Student: The target is a diamine N-acetyltransferase from Burkholderiaceae.

Target sequence: MTQLTLHPVTQDNWIACAKLELPESQRGYVAPNVYSIAESKFEPHYQPRVILLDEEVAGFLMYCQDDTDQQAEAFWLFRMMIAASHQGKGLGYQAVTLALAEMETMGARLAYTMHKPDNEVAGRLYARLGFRRVGVLEDGDIQLQRDF

Starting minibinder: GKIRRWKPEPTTPAREEMLAAYLRAIFLAEDGTPEAVEEAERIFRALTEEGVDEDSEVAVFSHRLLEDMLERLRQ

Predicted structure:
């Protein structure tokens, strides 16, 4: 029996999360988890999440409520990775589905995310989840939007 | 800021090691026992004394967290 769940980053899981690795071909697609976890300690509206497959640490994601919007209804999913050893099993789709559900309970009416232009896998995954392209960020990443 | 920057500058193994030490100190401080807080303070002090540039991300994180620890103690 396999179940994917999201959890806060804690004393018991942060080391395993920080040690997760991406395939070499994906180096640089996302900030290292150790950086993201440390950053979340300065940003109280950042929501870091360990992705567990049953009881095994399999990935990491982080989202936040958009602090530049005068409406408290937009969220950003801006860090997401599935460990190399767990890729190819549909876990990214499941993890983002869970994150969107959390955002919805927090009052989200729309979510933004982004991916590098050459990351076609991420683009297809987000399209399946209902995201559509709405722009290009200053660093060249494709900006996507999903309405709830 | 109007334009959100989501990717930090590239990191190095040395910076990642410093960030790991910082996180160990943060989680010790959050546990809150006197022994854990004392060890967290020792780690933060060492991080700020290792010649880390005041403008580096590690130095900024260490100073902000030390301020947070001091604020919690005042409450």
């Amino acid at each position: 029996m396999t179940q994917l769940t999201l959890h806060p980053v804690t004393q018991d899981n942060w080391i395993a999360c920080a040690k997760l690795e991406l395939p070499e071909s994906q180096r640089g697609y996302v900030a290292p988890n150790v950086y993201s976890i440390a950053e979340s300690k300065f940003e109280p509206h950042y929501q870091p999440r360990v992705i567990l497959l049953d009881e095994e640490v399999a990935g990491f994601l982080m989202y936040c409520q958009d602090d530049t919007d005068q409406q408290a209804e937009a969220f950003w999913l801006f860090r997401m990775m599935i460990a190399a050893s767990h890729q190819g099993k549909g876990l990214g789709y499941q993890a983002v589905t869970l994150a969107l559900a959390e955002m919805e309970t927090m009052g989200a009416r729309l979510a933004y995310t982004m991916h590098k232009p050459d990351n076609e896998v991420a683009g297809r995954l987000y399209a399946r989840l209902g995201f559509r392209r709405v722009g290009v960020l200053e660093d060249g990443d494709i900006q996507l939007q999903r309405d709830f | 800021g109007k334009i959100r920057r989501w990717k930090p500058e590239p990191t190095t193994p040395a910076r990642e090691e410093m960030l790991a030490a910082y996180l160990r100190a943060i989680f010790l401080a959050e546990d809150g026992t006197p022994e854990a807080v004392e060890e967290a303070e020792r780690i933060f002090r060492a991080l700020t004394e290792e010649g880390v540039d005041e403008d580096s991300e590690v130095a900024v994180f260490s100073h902000r967290l030390l301020e947070d620890m001091l604020e919690r103690l005042r409450q």

Tutor: Every structure and outcome here comes from a prediction, and none from a laboratory measurement.

Student: The first trial changes the binder's Asp31 to Glu and Phe61 to Asn. Asp31, in helix 1, grazes the target's Gln11, while Phe61, in helix 3, lies against its Tyr35, Ala38 and Phe42. What happens?

Tutor: The pair is predicted to improve binding, so both mutations carry forward. Glu31 hydrogen-bonds to Gln11, and Asn61 keeps only the Phe42 contact. The longer reach at 31 or the reduced bulk at 61 could be responsible.

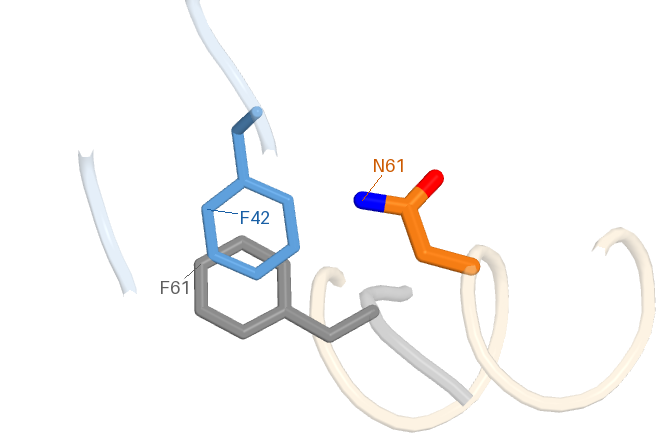
Phe61 to Asn beside the target's Phe42, with the old binder overlaid on the new pose; old side chains are gray, new ones orange and target residues blue. Only one of the repeated predictions is pictured each time, with dashes for its possible hydrogen bonds; the text follows the consensus of the predictions, so the two can differ.

Student: Next come Trp6 to Tyr and Glu31 to Asn. Trp6, in the binder's opening loop, nestles against the target's Cys64, Trp76, Phe78 and Met114, and Glu31 has its bond to Gln11.

Tutor: They are predicted to be neutral, and neither is kept. Tyr6 loses Met114 but retains the others and makes a backbone hydrogen bond to the target's Arg79. Asn31 still bonds to Gln11. Each replacement seems to preserve enough of the old chemistry.

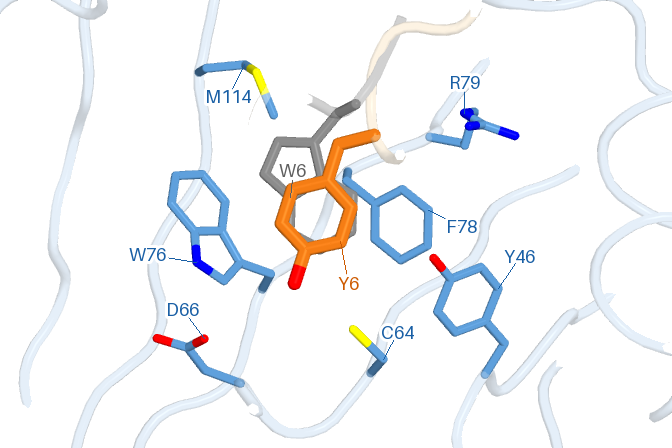
Trp6 to Tyr among the target's Cys64, Trp76, Phe78, Arg79 and Met114.

Student: What about Lys7 to His with Phe27 to His? Lys7, in the loop, forms salt bridges with the target's Asp139 and Asp141, near its like-charged Lys116. Phe27, in helix 1, rests on the target's Val9, Thr10, Gln11, Trp14 and Lys41.

Tutor: This is a far poorer predicted binder, with no reliable placement on the target. Histidine is usually uncharged, and is smaller and more polar than phenylalanine, so the salt bridges, the packing or both may suffer.

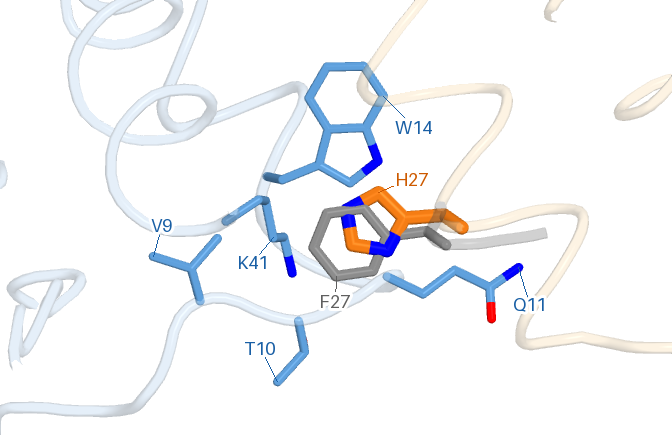
Phe27 to His, with the target's Val9, Thr10, Gln11, Trp14 and Lys41.

Student: And Ile3 to Pro? That loop residue has no consistent contact with the target.

Tutor: It comes out behind in the prediction. The pose shifts, and Pro3 settles against the target's Tyr46, Cys64, Trp76 and Phe78, while the binder's Trp6 loses Cys64 and Trp76. Proline may be displacing a more useful occupant of that hydrophobic patch.

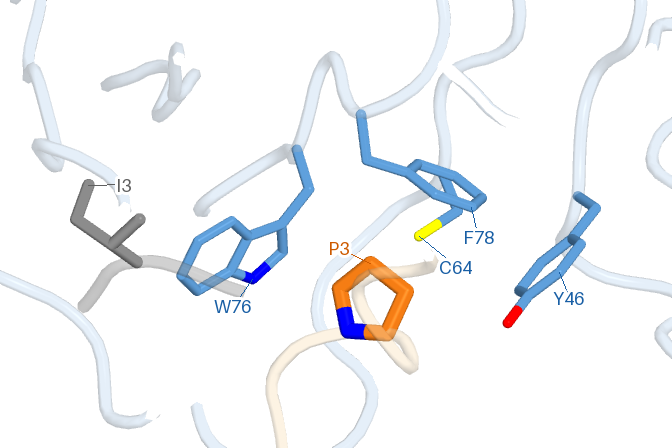
Ile3 to Pro near the target's Tyr46, Cys64, Trp76 and Phe78, with the old binder overlaid on the new pose.

Student: Its neighbor Lys2 leans on the target's Thr68. How does Lys2 to Asn fare?

Tutor: Predicted binding is essentially unchanged. The shorter Asn2 only brushes Thr68, which suggests that contact contributes little.

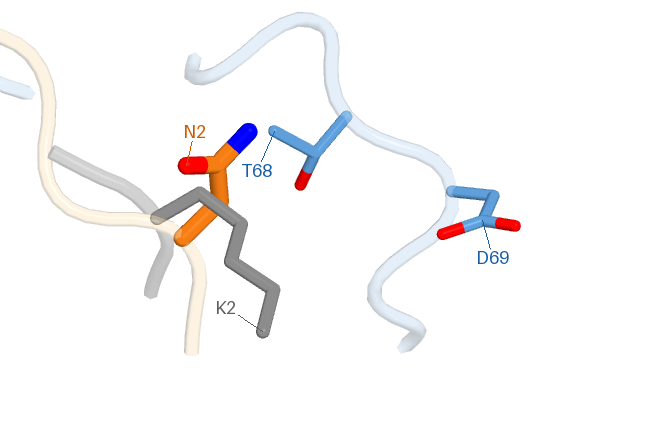
Lys2 to Asn beside the target's Thr68 and Asp69.

Student: Now Arg15 to Tyr and Phe27 to Thr, both in helix 1. Arg15 touches the target's Tyr35, and Phe27 covers the patch around its Trp14.

Tutor: The combination is predicted to impair binding severely, and no dependable pose emerges. Threonine is probably too small to stand in for the ring, though Tyr15 may share the blame.

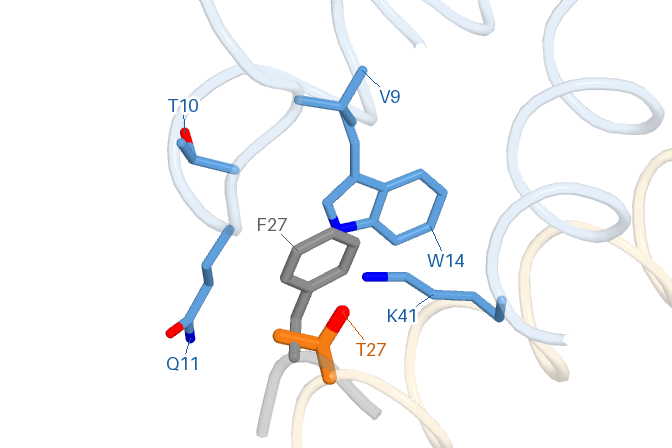
Phe27 to Thr, with the target's Val9, Thr10, Gln11, Trp14 and Lys41.

Student: Take Lys7 to Gln and Glu31 to Lys. These are the residues that pair with the target's two aspartates and its Gln11, respectively.

Tutor: The prediction puts this level with the best design so far. Gln7 gives up the salt bridges but touches the target's Val30 and hydrogen-bonds to its Arg79 and the backbone of Ala31 and Phe78. Lys31 hardly reaches Gln11. The new bonds may compensate, and a positive charge at 7 appears dispensable.

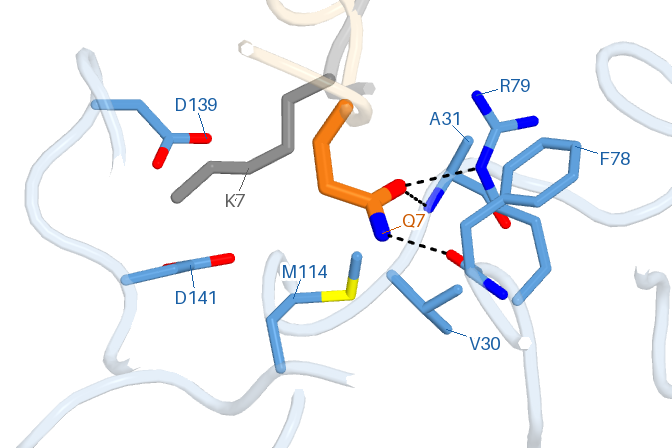
Lys7 to Gln, with the target's Val30, Ala31, Phe78, Arg79, Asp139 and Asp141.

Student: What of Ile3 to His with Arg4 to Glu? Neither loop residue holds a stable contact in the best design so far.

Tutor: Together they are predicted to be neutral. His3 meets the target's Trp76, while Glu4 lands near its negatively charged Glu138. A small gain and a small repulsion might cancel, or neither may matter much.

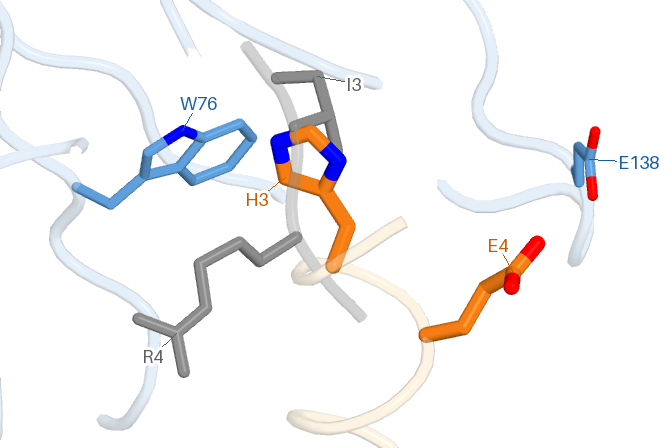
Ile3 to His and Arg4 to Glu near the target's Trp76 and Glu138, with the old binder overlaid on the new pose.

Student: Then Arg4 to Tyr with Leu23 to Trp. Arg4 has no regular partner, and Leu23, in helix 1, sits among the target's Trp14, Ile37, Ala38 and Lys41.

Tutor: That falls far behind in the prediction, without a trustworthy pose. Tryptophan may be too big for the space leucine fills, but this trial cannot separate it from Tyr4.

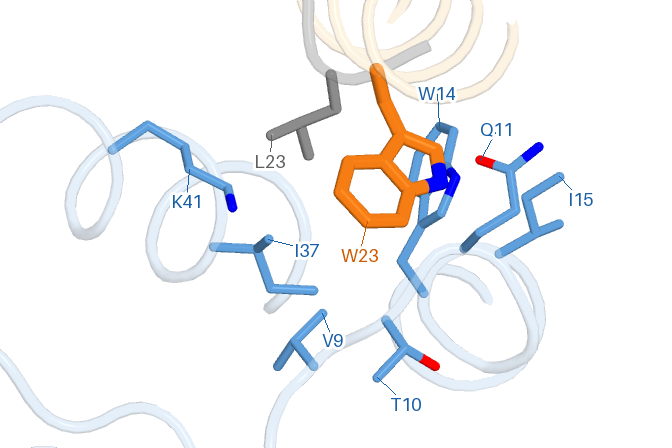
Leu23 to Trp near the target's Trp14, Ile37 and Lys41, with the variant overlaid on the earlier design's pose.

Student: How about Phe27 to Tyr alone, where the ring lies against the target's Val9 through Gln11, Trp14 and Lys41?

Tutor: It is an equally good predicted binder. Tyr27 loses Val9, stays on Thr10, Gln11 and Trp14, and hydrogen-bonds to Lys41. Keeping the six-membered ring likely preserves the main packing, with no net benefit from the hydroxyl.

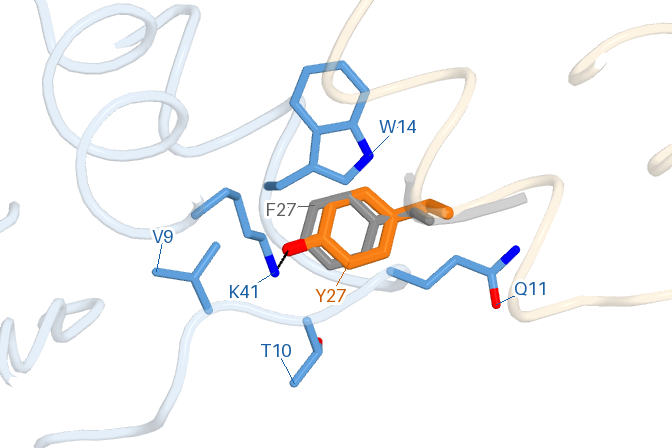
Phe27 to Tyr, with the target's Val9, Thr10, Gln11, Trp14 and Lys41.

Student: Suppose Glu31, hydrogen-bonded to the target's Gln11, goes back to Asp.

Tutor: The reversal makes little difference to predicted binding, although Asp31 scarcely touches Gln11. That bond therefore seems unimportant, and since Asn61 is still present, the first trial's gain probably comes from Phe61 to Asn.

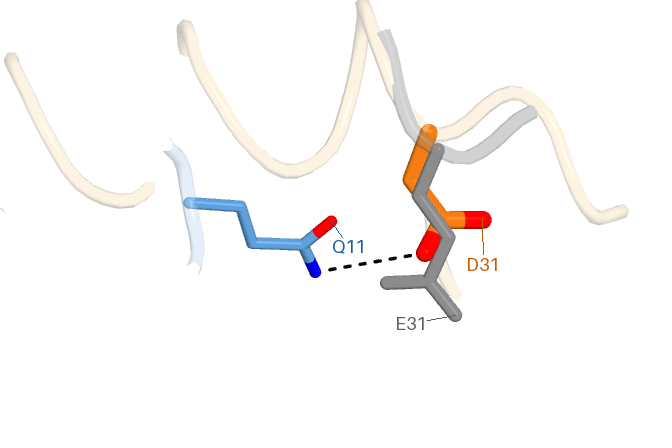
Glu31 to Asp beside the target's Gln11.

Student: Next are Lys7 to Glu, at the salt bridges to the target's Asp139 and Asp141, and Phe27 to Met, on the patch around its Trp14.

Tutor: These are predicted to be strongly deleterious, and the binder finds no convincing position. Glu7 could be repelled by the aspartates, and flexible methionine lacks a flat ring face. Either could account for it.

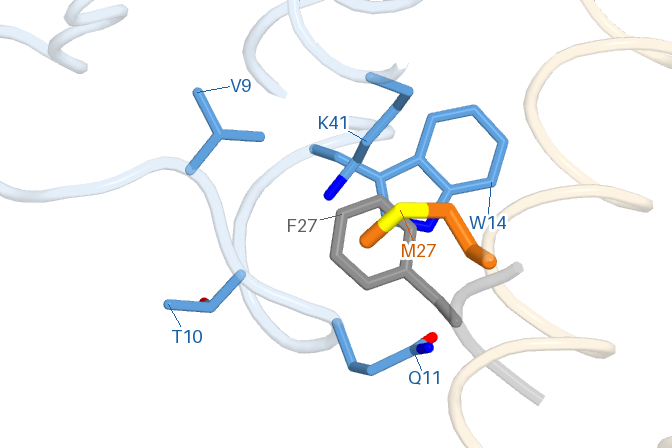
Phe27 to Met, with the target's Val9, Thr10, Gln11, Trp14 and Lys41.

Student: And Ala20 to Met with Phe27 to Val? Both helix 1 residues touch the target's Trp14, and Phe27 also reaches the surface around it.

Tutor: The result is a poorer predicted binder. Met20 spreads over the target's Trp14, Ala18 and Val34, but Val27 retains only Gln11 and Trp14. Extra packing at 20 may fail to repay what is lost at 27, or may itself crowd the interface.

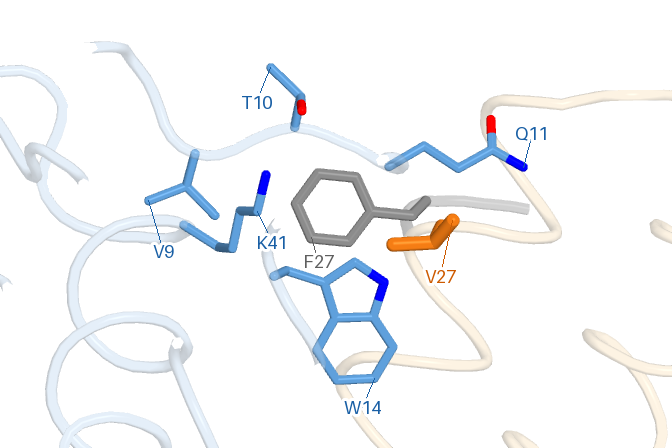
Phe27 to Val, with the target's Val9, Thr10, Gln11, Trp14 and Lys41.

Student: What does Phe44 to Tyr do? It sits in helix 2, with no sustained target contact.

Tutor: It is predicted to improve binding greatly, and it joins the best design so far. Tyr44 makes no lasting target contact either. Elsewhere, the binder's Glu9 gains packing and a backbone hydrogen bond with the target's Tyr35, and Trp6 trades the target's Met114 for Tyr46. An effect through the binder's own fold is possible, but the contacts do not explain so large a gain.

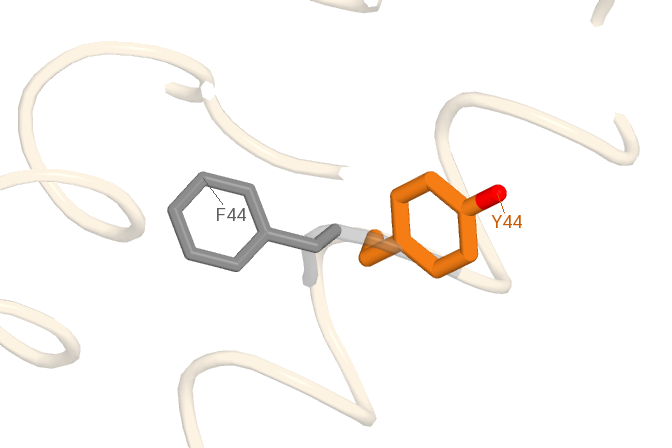
Phe44 to Tyr, with no target residue near enough to be drawn.

Student: Now Pro10 to Glu and Asn61 to Gln. Pro10, in the loop, has no settled partner, and Asn61 touches the target's Phe42.

Tutor: This pair comes out ahead in the prediction, and both are kept. Glu10 hydrogen-bonds to the target's Tyr35, and Gln61 stays on Phe42. The pose shifts: the binder's Gly1 and Lys2 make backbone hydrogen bonds with the target's Asp67 and Tyr46, its Ile3 meets Phe78, and its Trp6 leaves Tyr46 and Cys64. Removing proline may let the loop resettle, though neither mutation can be credited alone.

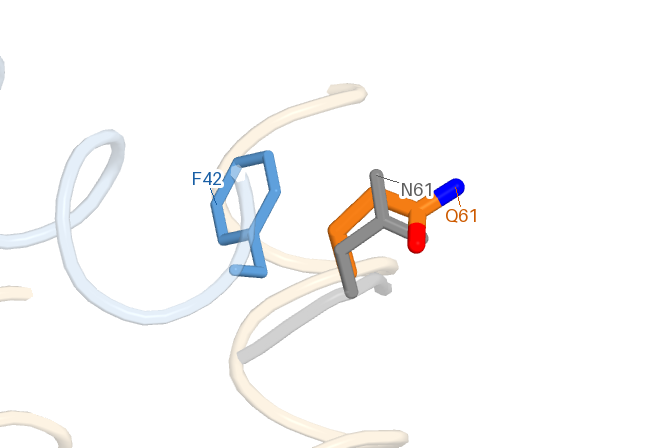
Asn61 to Gln beside the target's Phe42.

Student: What about Leu23 to Trp by itself? The leucine still contacts the target's Trp14, Ile37, Ala38 and Lys41.

Tutor: It is a much poorer predicted binder. Trp23 reaches the target's Phe42 but loses Ile37, and the binder's Ile26 comes off Lys41. The bulky ring probably disrupts the fit of helix 1, which would also suit the earlier trial containing this mutation.

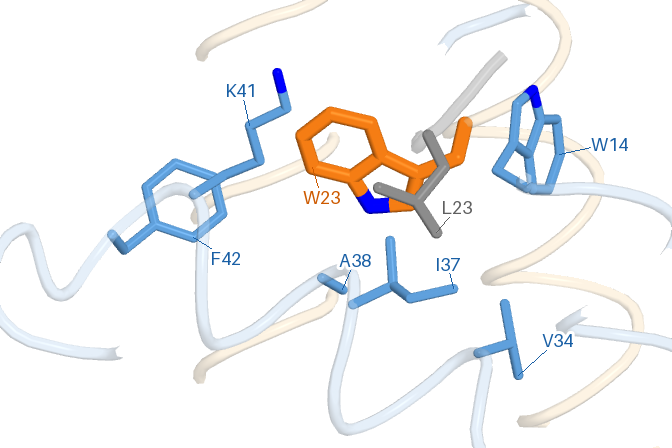
Leu23 to Trp among the target's Trp14, Ile37, Ala38, Lys41 and Phe42.

Student: Consider Arg5 to Lys with Phe27 to Glu. Arg5, in the loop, now lies on the target's Met114 and forms salt bridges with its Asp139 and Asp141. Phe27 touches its Thr10, Gln11, Trp14 and Lys41.

Tutor: The pair is predicted to be deleterious. Lys5 keeps the arginine's contacts. Glu27 stays by Gln11 and hydrogen-bonds to Trp14, but loses Thr10 and Lys41. That makes the missing ring the likelier cause, though it is not isolated.

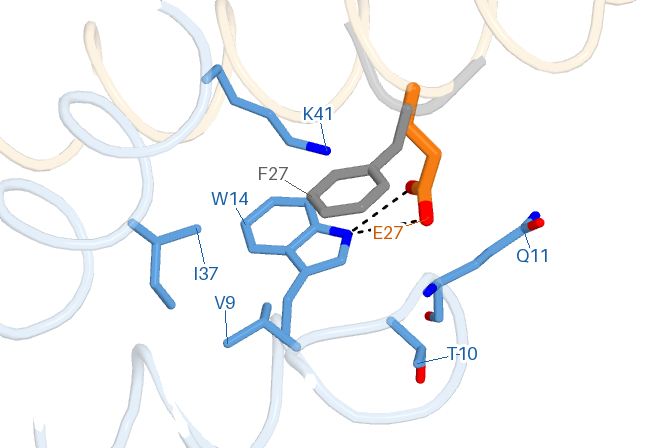
Phe27 to Glu, with the target's Thr10, Gln11, Trp14 and Lys41.

Student: And Glu16 to Phe, in helix 1, where the glutamate rests on the target's Pro32 and Val34?

Tutor: It comes out neither ahead nor behind in the prediction. Phe16 touches the same residues, so this spot seems to accept quite different side chains without rewarding a more hydrophobic one.

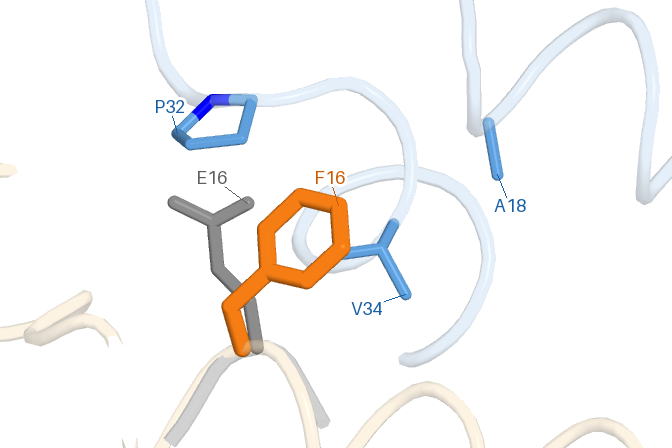
Glu16 to Phe near the target's Ala18, Pro32 and Val34.

Student: Which design is best overall?

Tutor: The one carrying Pro10 to Glu, Asp31 to Glu, Phe44 to Tyr and Phe61 to Gln, by way of Asn. It is a far better predicted binder than the start, with a confidently modelled interface.

Final sequence: GKIRRWKPEETTPAREEMLAAYLRAIFLAEEGTPEAVEEAERIYRALTEEGVDEDSEVAVQSHRLLEDMLERLRQ

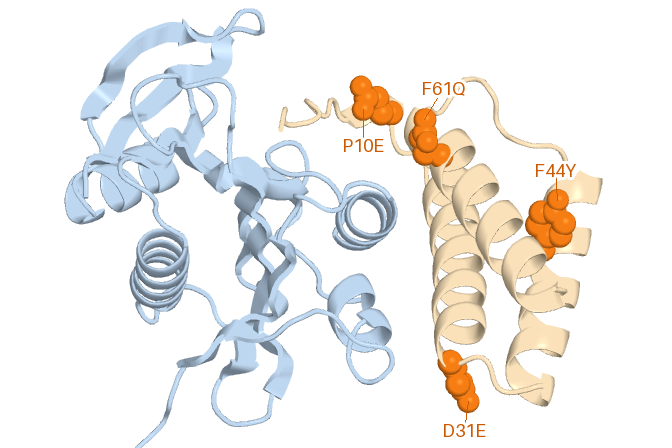
The whole final complex, with the target pale blue, the binder pale orange and side chains that differ from the start as orange spheres.

Student: So what does this target want from a binder?

Tutor: The predictions favor a close hydrophobic fit between helix 1 and the target's Trp14, Ile37, Ala38 and Lys41. That means leucine rather than tryptophan at binder position 23, and phenylalanine or tyrosine at 27. Every other replacement at 27 fares worse, although always alongside a second mutation. Nearby, the binder's Glu30 supplies a negative charge for the target's Lys41.

In the loop, the final model places the binder's Ile3 on the target's Trp76 and Phe78, and its aromatic Trp6 by Pro32 and Tyr35. The positive Arg4 pairs with the target's Glu39 and Glu43, and Arg5 with Asp139 and Asp141, while the binder's Glu10 bonds to Tyr35. Proline at 3 is disfavored.

Against the target's Phe42, the predictions lean toward an amide side chain at binder position 61 over phenylalanine. Positions 16 and 31 are tolerant. Tyrosine is strongly favored over phenylalanine at 44, so positions away from the interface deserve attention too.